User: What surface does this 64-residue minibinder cover on its target, a DNA-binding transcriptional regulator from Gammaproteobacteria?

Target: MDIFISKKMRNFILLAQTNNIARAAEKIHMTASPFGKSIAALEEQIGYTLFTRKDNNISLNKAGQELYQKLFPVYQRLSAIDNEIHNSGRRSREIG

Starting binder: PLTYEQLRRMSGGIVRNAADRLREAERNGRLSPELQARARAIYSEIAAYFARLLDEQAAAERRQ

Computed backbone of the complex, before any changes:
Amino acid sequence: MDIFISKKMRNFILLAQTNNIARAAEKIHMTASPFGKSIAALEEQIGYTLFTRKDNNISLNKAGQELYQKLFPVYQRLSAIDNEIHNSGRRSREIG
Amino acid sequence: PLTYEQLRRMSGGIVRNAADRLREAERNGRLSPELQARARAIYSEIAAYFARLLDEQAAAERRQ
């Protein structure tokens, strides 16, 4: 389990990167329905939609792109510290 | 475009969640002193980052 990354933020980033609810959900062993509900709950919490759905495609709208640009650096920093915690629990190998 | 209020609510949730998780990890002894210091530094950096974004958004809305 990630220490500092909320589930809603993780799910938002995954969907933004995959552009596919089922594929994003599969990466964390969820089905599409609860994953989609997590995204909808985030949009409700923010009070604004973040994705456009067109046919079988889902992509960031303009607000979603702005939010992604603001959140991705934070996500990267939190992911880095989570990885360091994981690696300190076992010796890191020198990478050639 | 995101409004000040939308950005404030989103960033507040992220910062609060990170603070709660850090406090929990500290109580459980899950972090070495070095990792705890780094996690606190990252938390402070993230909070400052969002504070700057909120100031910029507020200023932008006042100039309109």
């Amino acid at each position: 389990m990630d220490i500092f990354i909320s589930k809603k933020m993780r799910n938002f980033i995954l969907l933004a990167q995959t552009n596919n609810i089922a594929r994003a959900a599969e990466k964390i062993h969820m089905t599409a329905s609860p994953f989609g509900k997590s995204i909808a709950a985030l949009e409700e919490q923010i009070g604004y939609t973040l994705f456009t759905r067109k046919d079988n495609n889902i992509s960031l709208n303009k607000a979603g792109q702005e939010l992604y640009q603001k959140l991705f650096p934070v996500y990267q920093r939190l992911s880095a510290i989570d990885n360091e915690i994981h690696n300190s629990g076992r010796r890191s190998r020198e990478i050639g | 475009p995101l409004t000040y209020e939308q950005l404030r609510r989103m960033s507040g949730g992220i910062v609060r969640n990170a603070a709660d998780r850090l406090r929990e990890a500290e109580r459980n002894g899950r972090l070495s002193p070095e990792l705890q210091a780094r996690a606190r530094a990252i938390y402070s950096e993230i909070a400052a980052y969002f504070a700057r974004l909120l100031d910029e958004q507020a200023a932008a809305e006042r100039r309109q």

Model: It covers a largely hydrophobic surface with charged edges. The binder's second helix lies along a target helix bearing Lys70, Val74, Arg77, Ile81 and Glu84. Its first helix reaches from the target's Ile46 and Tyr48 to Ile3 and Phe4 in the target's N-terminal loop. All structures and binding effects here are predictions, so experiments could show something different.

User: What does changing the binder's Leu22 to Pro do?

Model: Leu22, in the first helix, rests against the target's Phe4. Predicted binding is weaker with proline. It still touches Phe4, so the likely cost is to the helix, since proline lacks the amide hydrogen needed for helical hydrogen bonding.

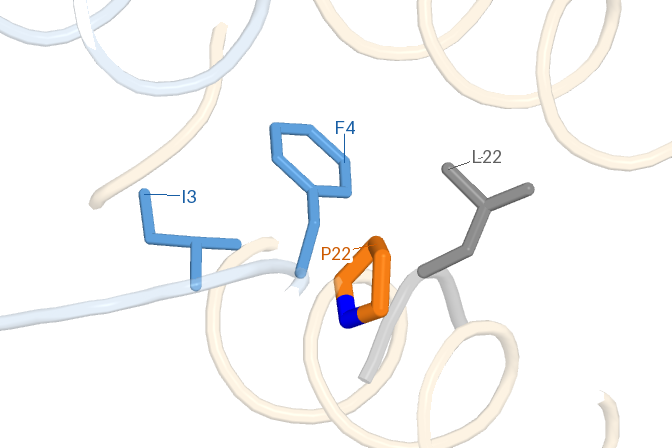
Leu22 to Pro beside target Ile3 and Phe4, with the old side chain gray, the new one orange and target residues blue. Each close-up shows one of several predicted models, with close polar atoms joined by dashes; a bond that most other predictions lack is treated as absent in the text.

User: How about Tyr49 to Trp?

Model: Tyr49, in the second helix, lies against the target's Lys70 and Val74 and hydrogen-bonds to the Lys70 backbone. The variant scores far below the starting design. No reliable bound arrangement emerges, so its contacts are unknown. The larger indole may not fit where the phenol does.

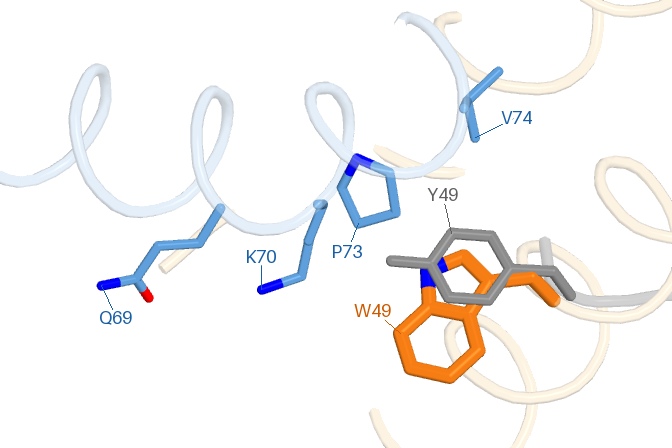
Tyr49 to Trp, laid onto the earlier design's pose, near target Lys70 and Val74.

User: And Tyr49 to Ala?

Model: This removes the ring and hydroxyl that meet the target's Lys70 and Val74. The result is a large predicted loss, and again the binder cannot be placed with confidence. A methyl group probably leaves too little to hold this part of the interface together.

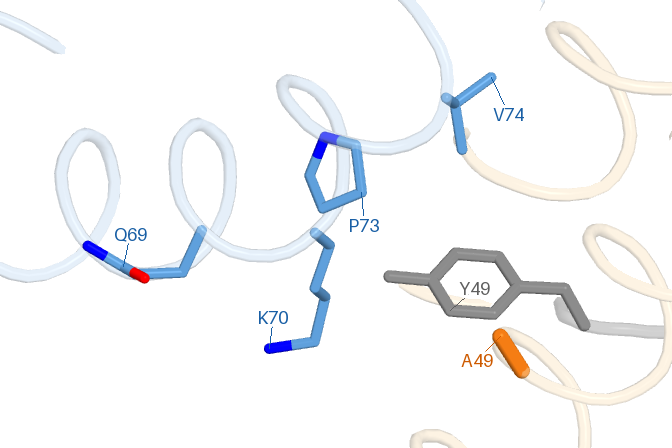
Tyr49 to Ala, with target Gln69, Lys70, Pro73 and Val74.

User: What about Leu22 to Phe together with Leu35 to Phe?

Model: Leu22 touches the target's Phe4, while Leu35, in the second helix, touches its Glu84 and Ile85. The pair scores about level with the start and is not kept. Phe22 still meets Phe4, and Phe35 meets the target's Ile81 and Ile85, while binder Leu2 loses contact with target Leu67. The added bulk seems to rearrange packing without improving it.

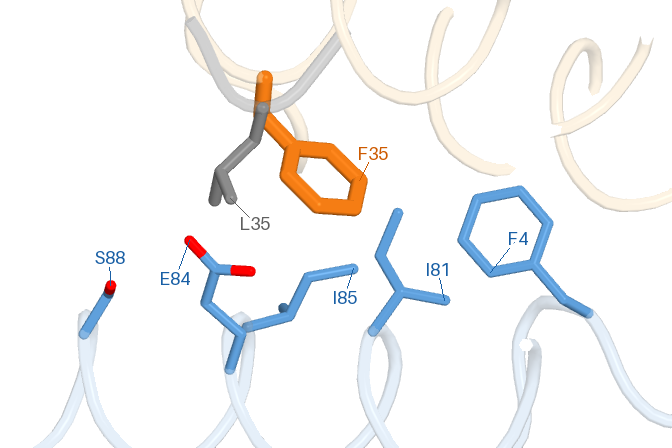
Leu35 to Phe, with target Phe4, Ile81, Glu84 and Ile85.

User: What happens with Ile42 to Met?

Model: Ile42, in the second helix, sits against the target's Arg77 and Ile81. Predicted binding hardly changes. Methionine keeps both contacts, and binder Leu2 adds packing against target Glu66. One hydrophobic side chain apparently stands in for the other.

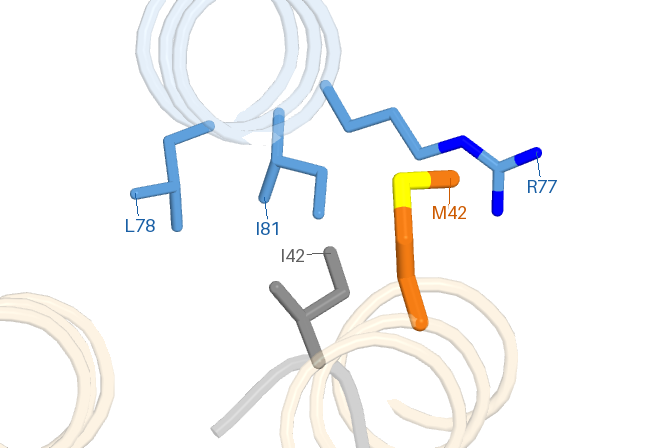
Ile42 to Met beside target Arg77, Leu78 and Ile81.

User: And Arg38 to Leu?

Model: Arg38, in the second helix, forms a salt bridge with the target's Glu84. Leucine is disfavored by the calculation. It lies against Glu84 and the target's Ile81, but that packing probably cannot repay the lost charge pairing.

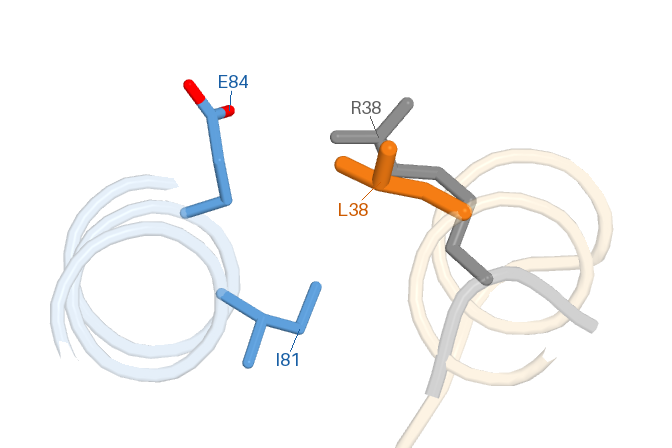
Arg38 to Leu beside target Ile81 and Glu84.

User: How does Gln6 to Phe with Ala39 to Arg fare?

Model: Gln6, in the first helix, contacts the target's Ile46 and Tyr48, and Ala39, in the second, only grazes its Phe4 and Ile81. There is no clear predicted change, so the starting design stays. Phe6 touches only Ile46, and Arg39 reaches target Ile85. Binder Leu2 adds packing with target Glu66 and Lys70, and binder Asn17 hydrogen-bonds to target Ser6. The substitutions could each be neutral or could cancel out.

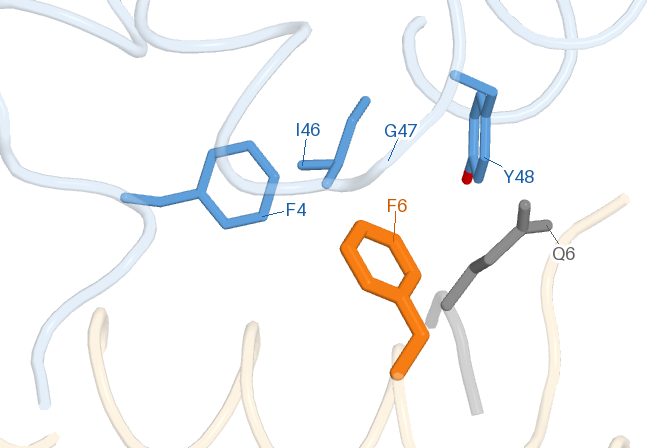
Gln6 to Phe, with target Ile46, Gly47 and Tyr48.

User: What about Leu2 to Pro with Arg38 to Glu?

Model: Leu2, in the binder's opening loop, makes a backbone hydrogen bond to target Glu66 and touches target Leu67, while Arg38 pairs with target Glu84. This variant is predicted to bind more weakly. Pro2 merely brushes the target's Tyr48, and Glu38 puts a negative charge near Glu84. Lost loop contacts and repulsion are both plausible causes, though their shares cannot be separated.

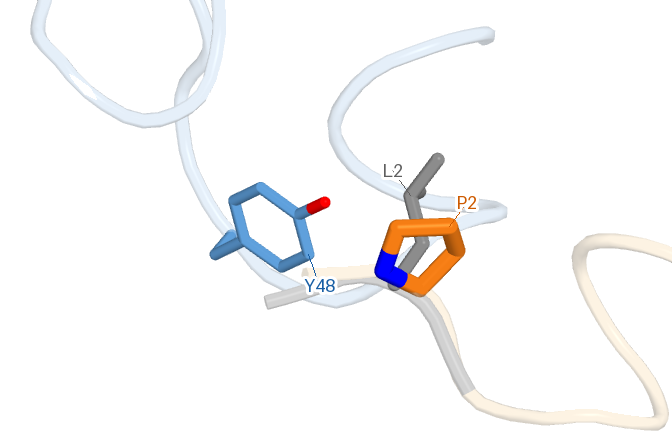
Leu2 to Pro near target Tyr48, with the old binder laid onto the new pose.

User: What does Ile42 to Thr do?

Model: It replaces the side chain lying against the target's Arg77 and Ile81 with a smaller one, still beta-branched. This is a predicted gain, and the variant becomes the best design so far. Thr42 keeps only the Arg77 contact, so the contacts do not explain the gain. Perhaps a small polar group suits the space beside that charged residue better than isoleucine or methionine.

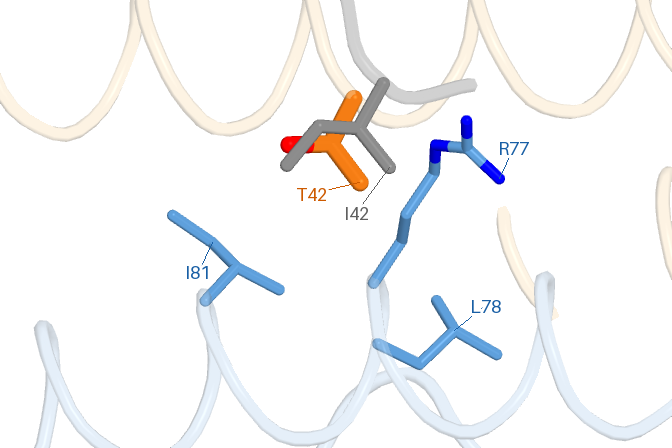
Ile42 to Thr beside target Arg77, Leu78 and Ile81.

User: With Thr42 in place, what about Tyr49 to Ile?

Model: Tyr49 still bonds to the target's Lys70 backbone and lies against Lys70 and Val74. Predicted binding is much weaker with isoleucine, which retains only the Val74 contact. Together with tryptophan and alanine, this suggests that the site needs tyrosine's particular shape, its hydroxyl, or both.

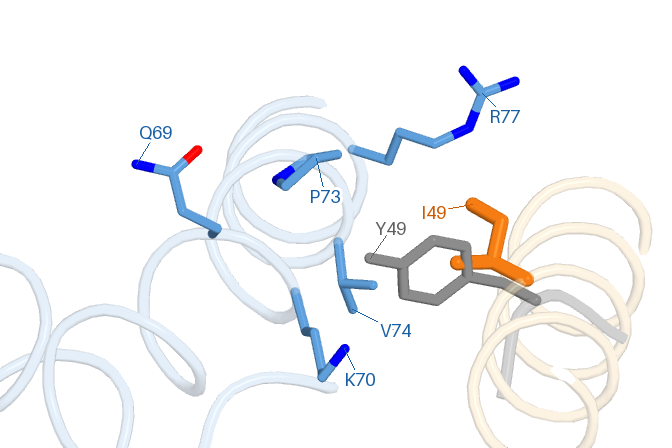
Tyr49 to Ile, with target Lys70, Pro73, Val74 and Arg77.

User: And Asn17 to Ser?

Model: In the best design so far, Asn17 of the first helix only skims the target's Phe4, Ile5 and Ser6. The variant scores about the same and is set aside. Ser17 lightly touches Ser6, and shortening a loosely engaged polar side chain probably gives up little.

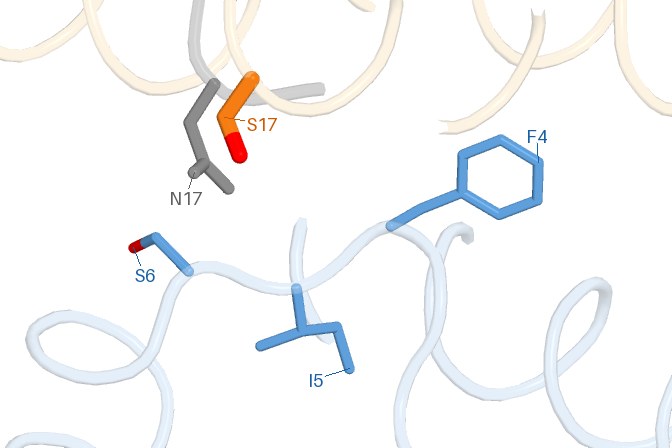
Asn17 to Ser beside target Phe4, Ile5 and Ser6.

User: How about Met10 to Val?

Model: Met10, in the first helix, lies against the target's Leu67 and Leu71 at this stage. Valine is favored by the calculation and is carried forward with Thr42. It contacts target Ile46 and Leu71, while binder Ile14 gains packing with Leu71 and binder Leu2 with target Glu66. A compact side chain may let the helix settle more snugly onto this hydrophobic patch.

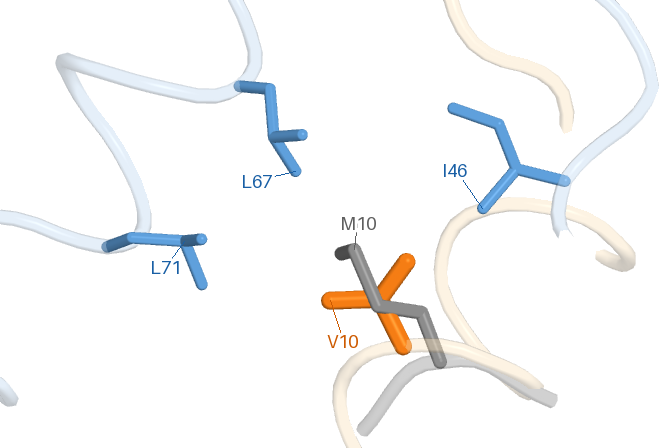
Met10 to Val among target Ile46, Leu67 and Leu71.

User: What comes of Pro1 to Ser?

Model: Pro1, at the binder's tip, has only glancing contact with the target's Lys62, Ala63 and Glu66. Predicted binding is essentially unchanged, so proline stays. Serine sits just as loosely, which may be why. Elsewhere, binder Leu2 and Leu22 pick up target Lys70 and Phe4 respectively, and binder Ala39 loses target Ile81.

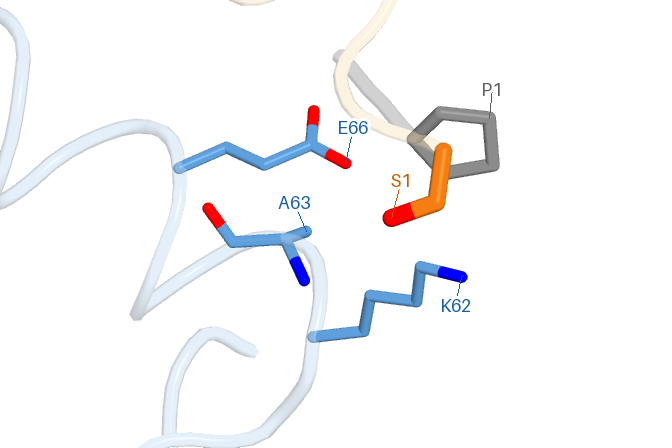
Pro1 to Ser near target Lys62, Ala63 and Glu66.

User: And Ser44 to Arg?

Model: Ser44, in the second helix, makes no consistent contact with the target. The calculation has no real preference, and serine stays. Arginine finds no partner either, likely explaining the tie, although binder Leu22 gains contact with target Phe4.

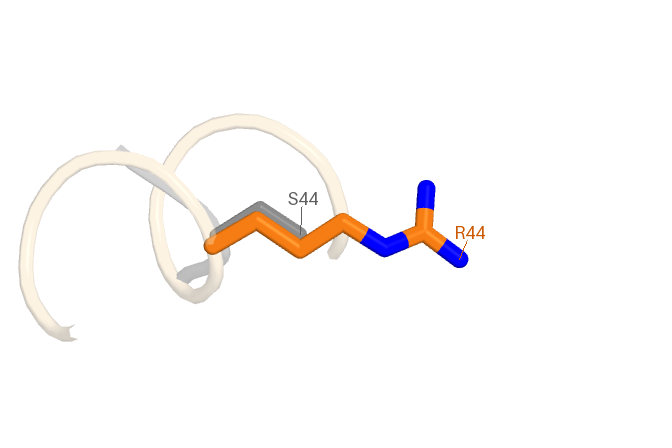
Ser44 to Arg, with no target residue close enough to draw.

User: What does Asn17 to His do?

Model: In the design carrying Val10, Asn17 hydrogen-bonds to the target's Phe4 backbone and touches its Ser6. The histidine variant is predicted to bind more tightly and becomes the best design so far. His17 lies against both Phe4 and Ser6 without that hydrogen bond, and binder Leu35 loses contact with target Glu84. The flat ring may cover this loop better than asparagine or serine can.

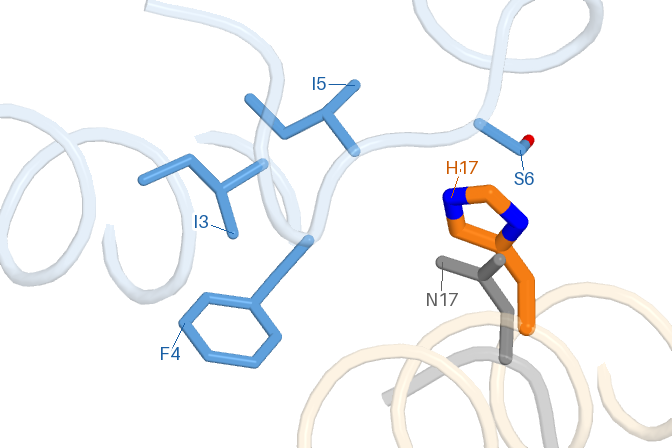
Asn17 to His beside target Ile3, Phe4, Ile5 and Ser6.

User: How about Arg8 to Ser?

Model: Arg8 sits in the first helix without a lasting target contact. The variant scores on a par with the best design so far and is not adopted. Ser8 does not engage the target either, so this position probably contributes little to the interface.

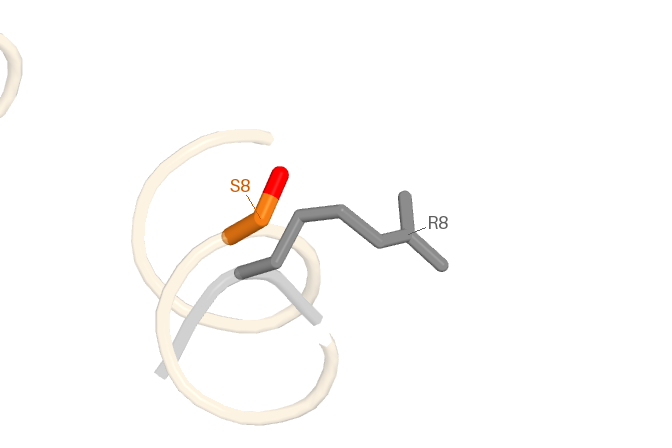
Arg8 to Ser, with no target residue near enough to show.

User: What about Leu31 to Ile with Ala39 to Glu?

Model: Leu31, in the loop between the binder's helices, touches the target's Ile85, and Ala39 now nestles against its Phe4 and Ile81. The pair is strongly disfavored by the calculation. Ile31 has no stable hold on the target, while Glu39 remains against Phe4 and Ile81. Placing a carboxylate among hydrophobic groups is probably costly, but the lost loop contact may matter too, and neither substitution is tested alone.

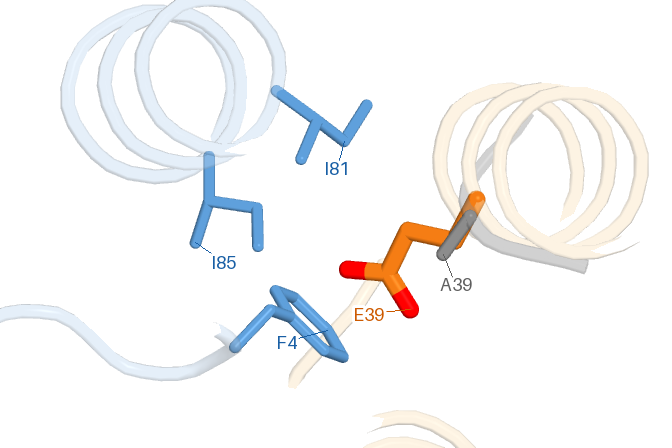
Ala39 to Glu among target Phe4, Ile81 and Ile85.

User: And Ala51 to Glu?

Model: Ala51, in the second helix, has no regular partner on the target. There is neither a predicted gain nor a loss to speak of, and alanine stays. Glu51 also lacks a partner, so the charge is presumably tolerated because it lies outside the interface.

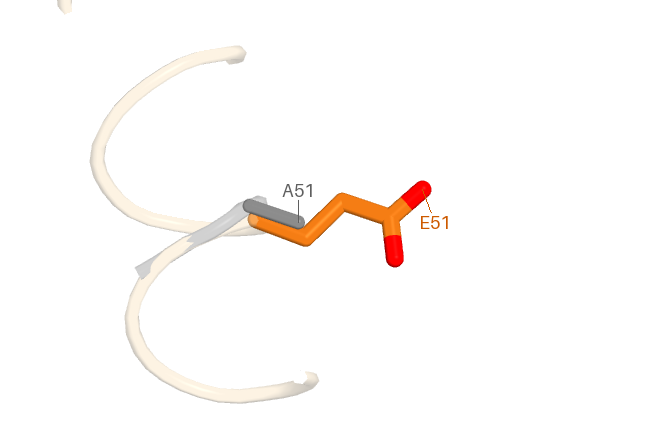
Ala51 to Glu, with no target residue within drawing range.

User: What happens with Pro1 to Ser and Gln6 to Leu together?

Model: Pro1 grazes the target's Lys62, Ala63 and Glu66, and Gln6 rests against its Ile46 and Tyr48. The variant scores above the best design so far, and both substitutions are kept. Ser1 now packs against Lys62, and Leu6 adds target Leu50 to Ile46 and Tyr48. Binder Thr3 gains a hydrogen bond to Tyr48 and binder His17 one to the target's Ile3 backbone, while binder Leu7 loses target Lys70. Since Ser1 alone makes little difference in an earlier design, leucine's fit in this hydrophobic patch is the likelier cause, though a joint effect remains possible.

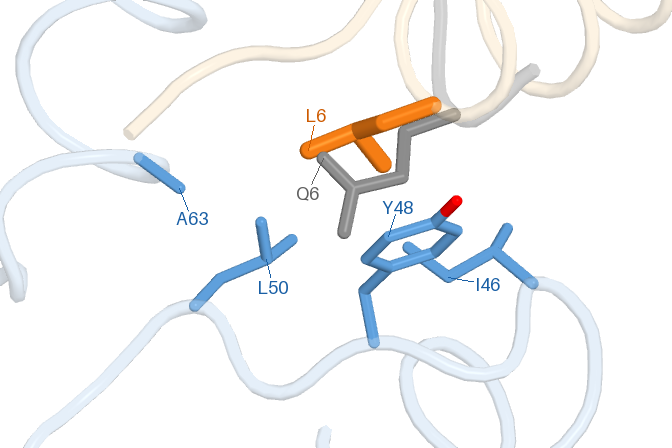
Gln6 to Leu beside target Ile46, Tyr48 and Leu50.

User: Which design comes out best overall?

Model: The one combining Pro1 to Ser, Gln6 to Leu, Met10 to Val, Asn17 to His and Ile42 to Thr. Its predicted binding is far stronger than the starting design's, and its interface is modelled with confidence.

Final binder: SLTYELLRRVSGGIVRHAADRLREAERNGRLSPELQARARATYSEIAAYFARLLDEQAAAERRQ

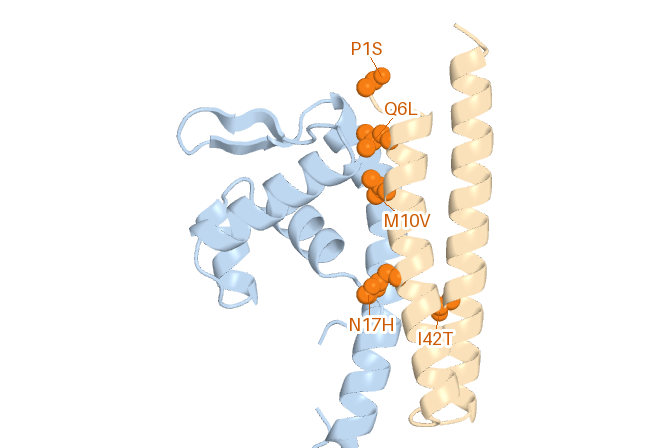
The whole final complex, with the target pale blue, the binder pale orange and side chains that differ from the start as orange spheres.

User: What does this target want from a binder?

Model: Along the target helix, the predictions favor tyrosine at binder position 49, against target Lys70 and Val74, and arginine at 38, paired with target Glu84. At 42 they prefer a small polar threonine beside target Arg77. Binder Glu45 also pairs with Arg77, and binder Ile46 and Phe50 cover target Leu71, Val74 and Leu78, though no variant tests those three binder positions.

On the binder's first helix, they favor aliphatic side chains near target Ile46, with valine at 10 and probably leucine at 6, and histidine at 17 against the target's N-terminal loop. Binder positions 8, 44 and 51 tolerate the changes of charge tried.

They disfavor replacing Tyr49, giving up the Arg38 salt bridge and putting proline at helical position 22. On the less certain evidence of paired substitutions, they also favor keeping the binder's loop leucines at 2 and 31, and keeping negative charge away from position 39, which faces the target's hydrophobic Phe4 and Ile81.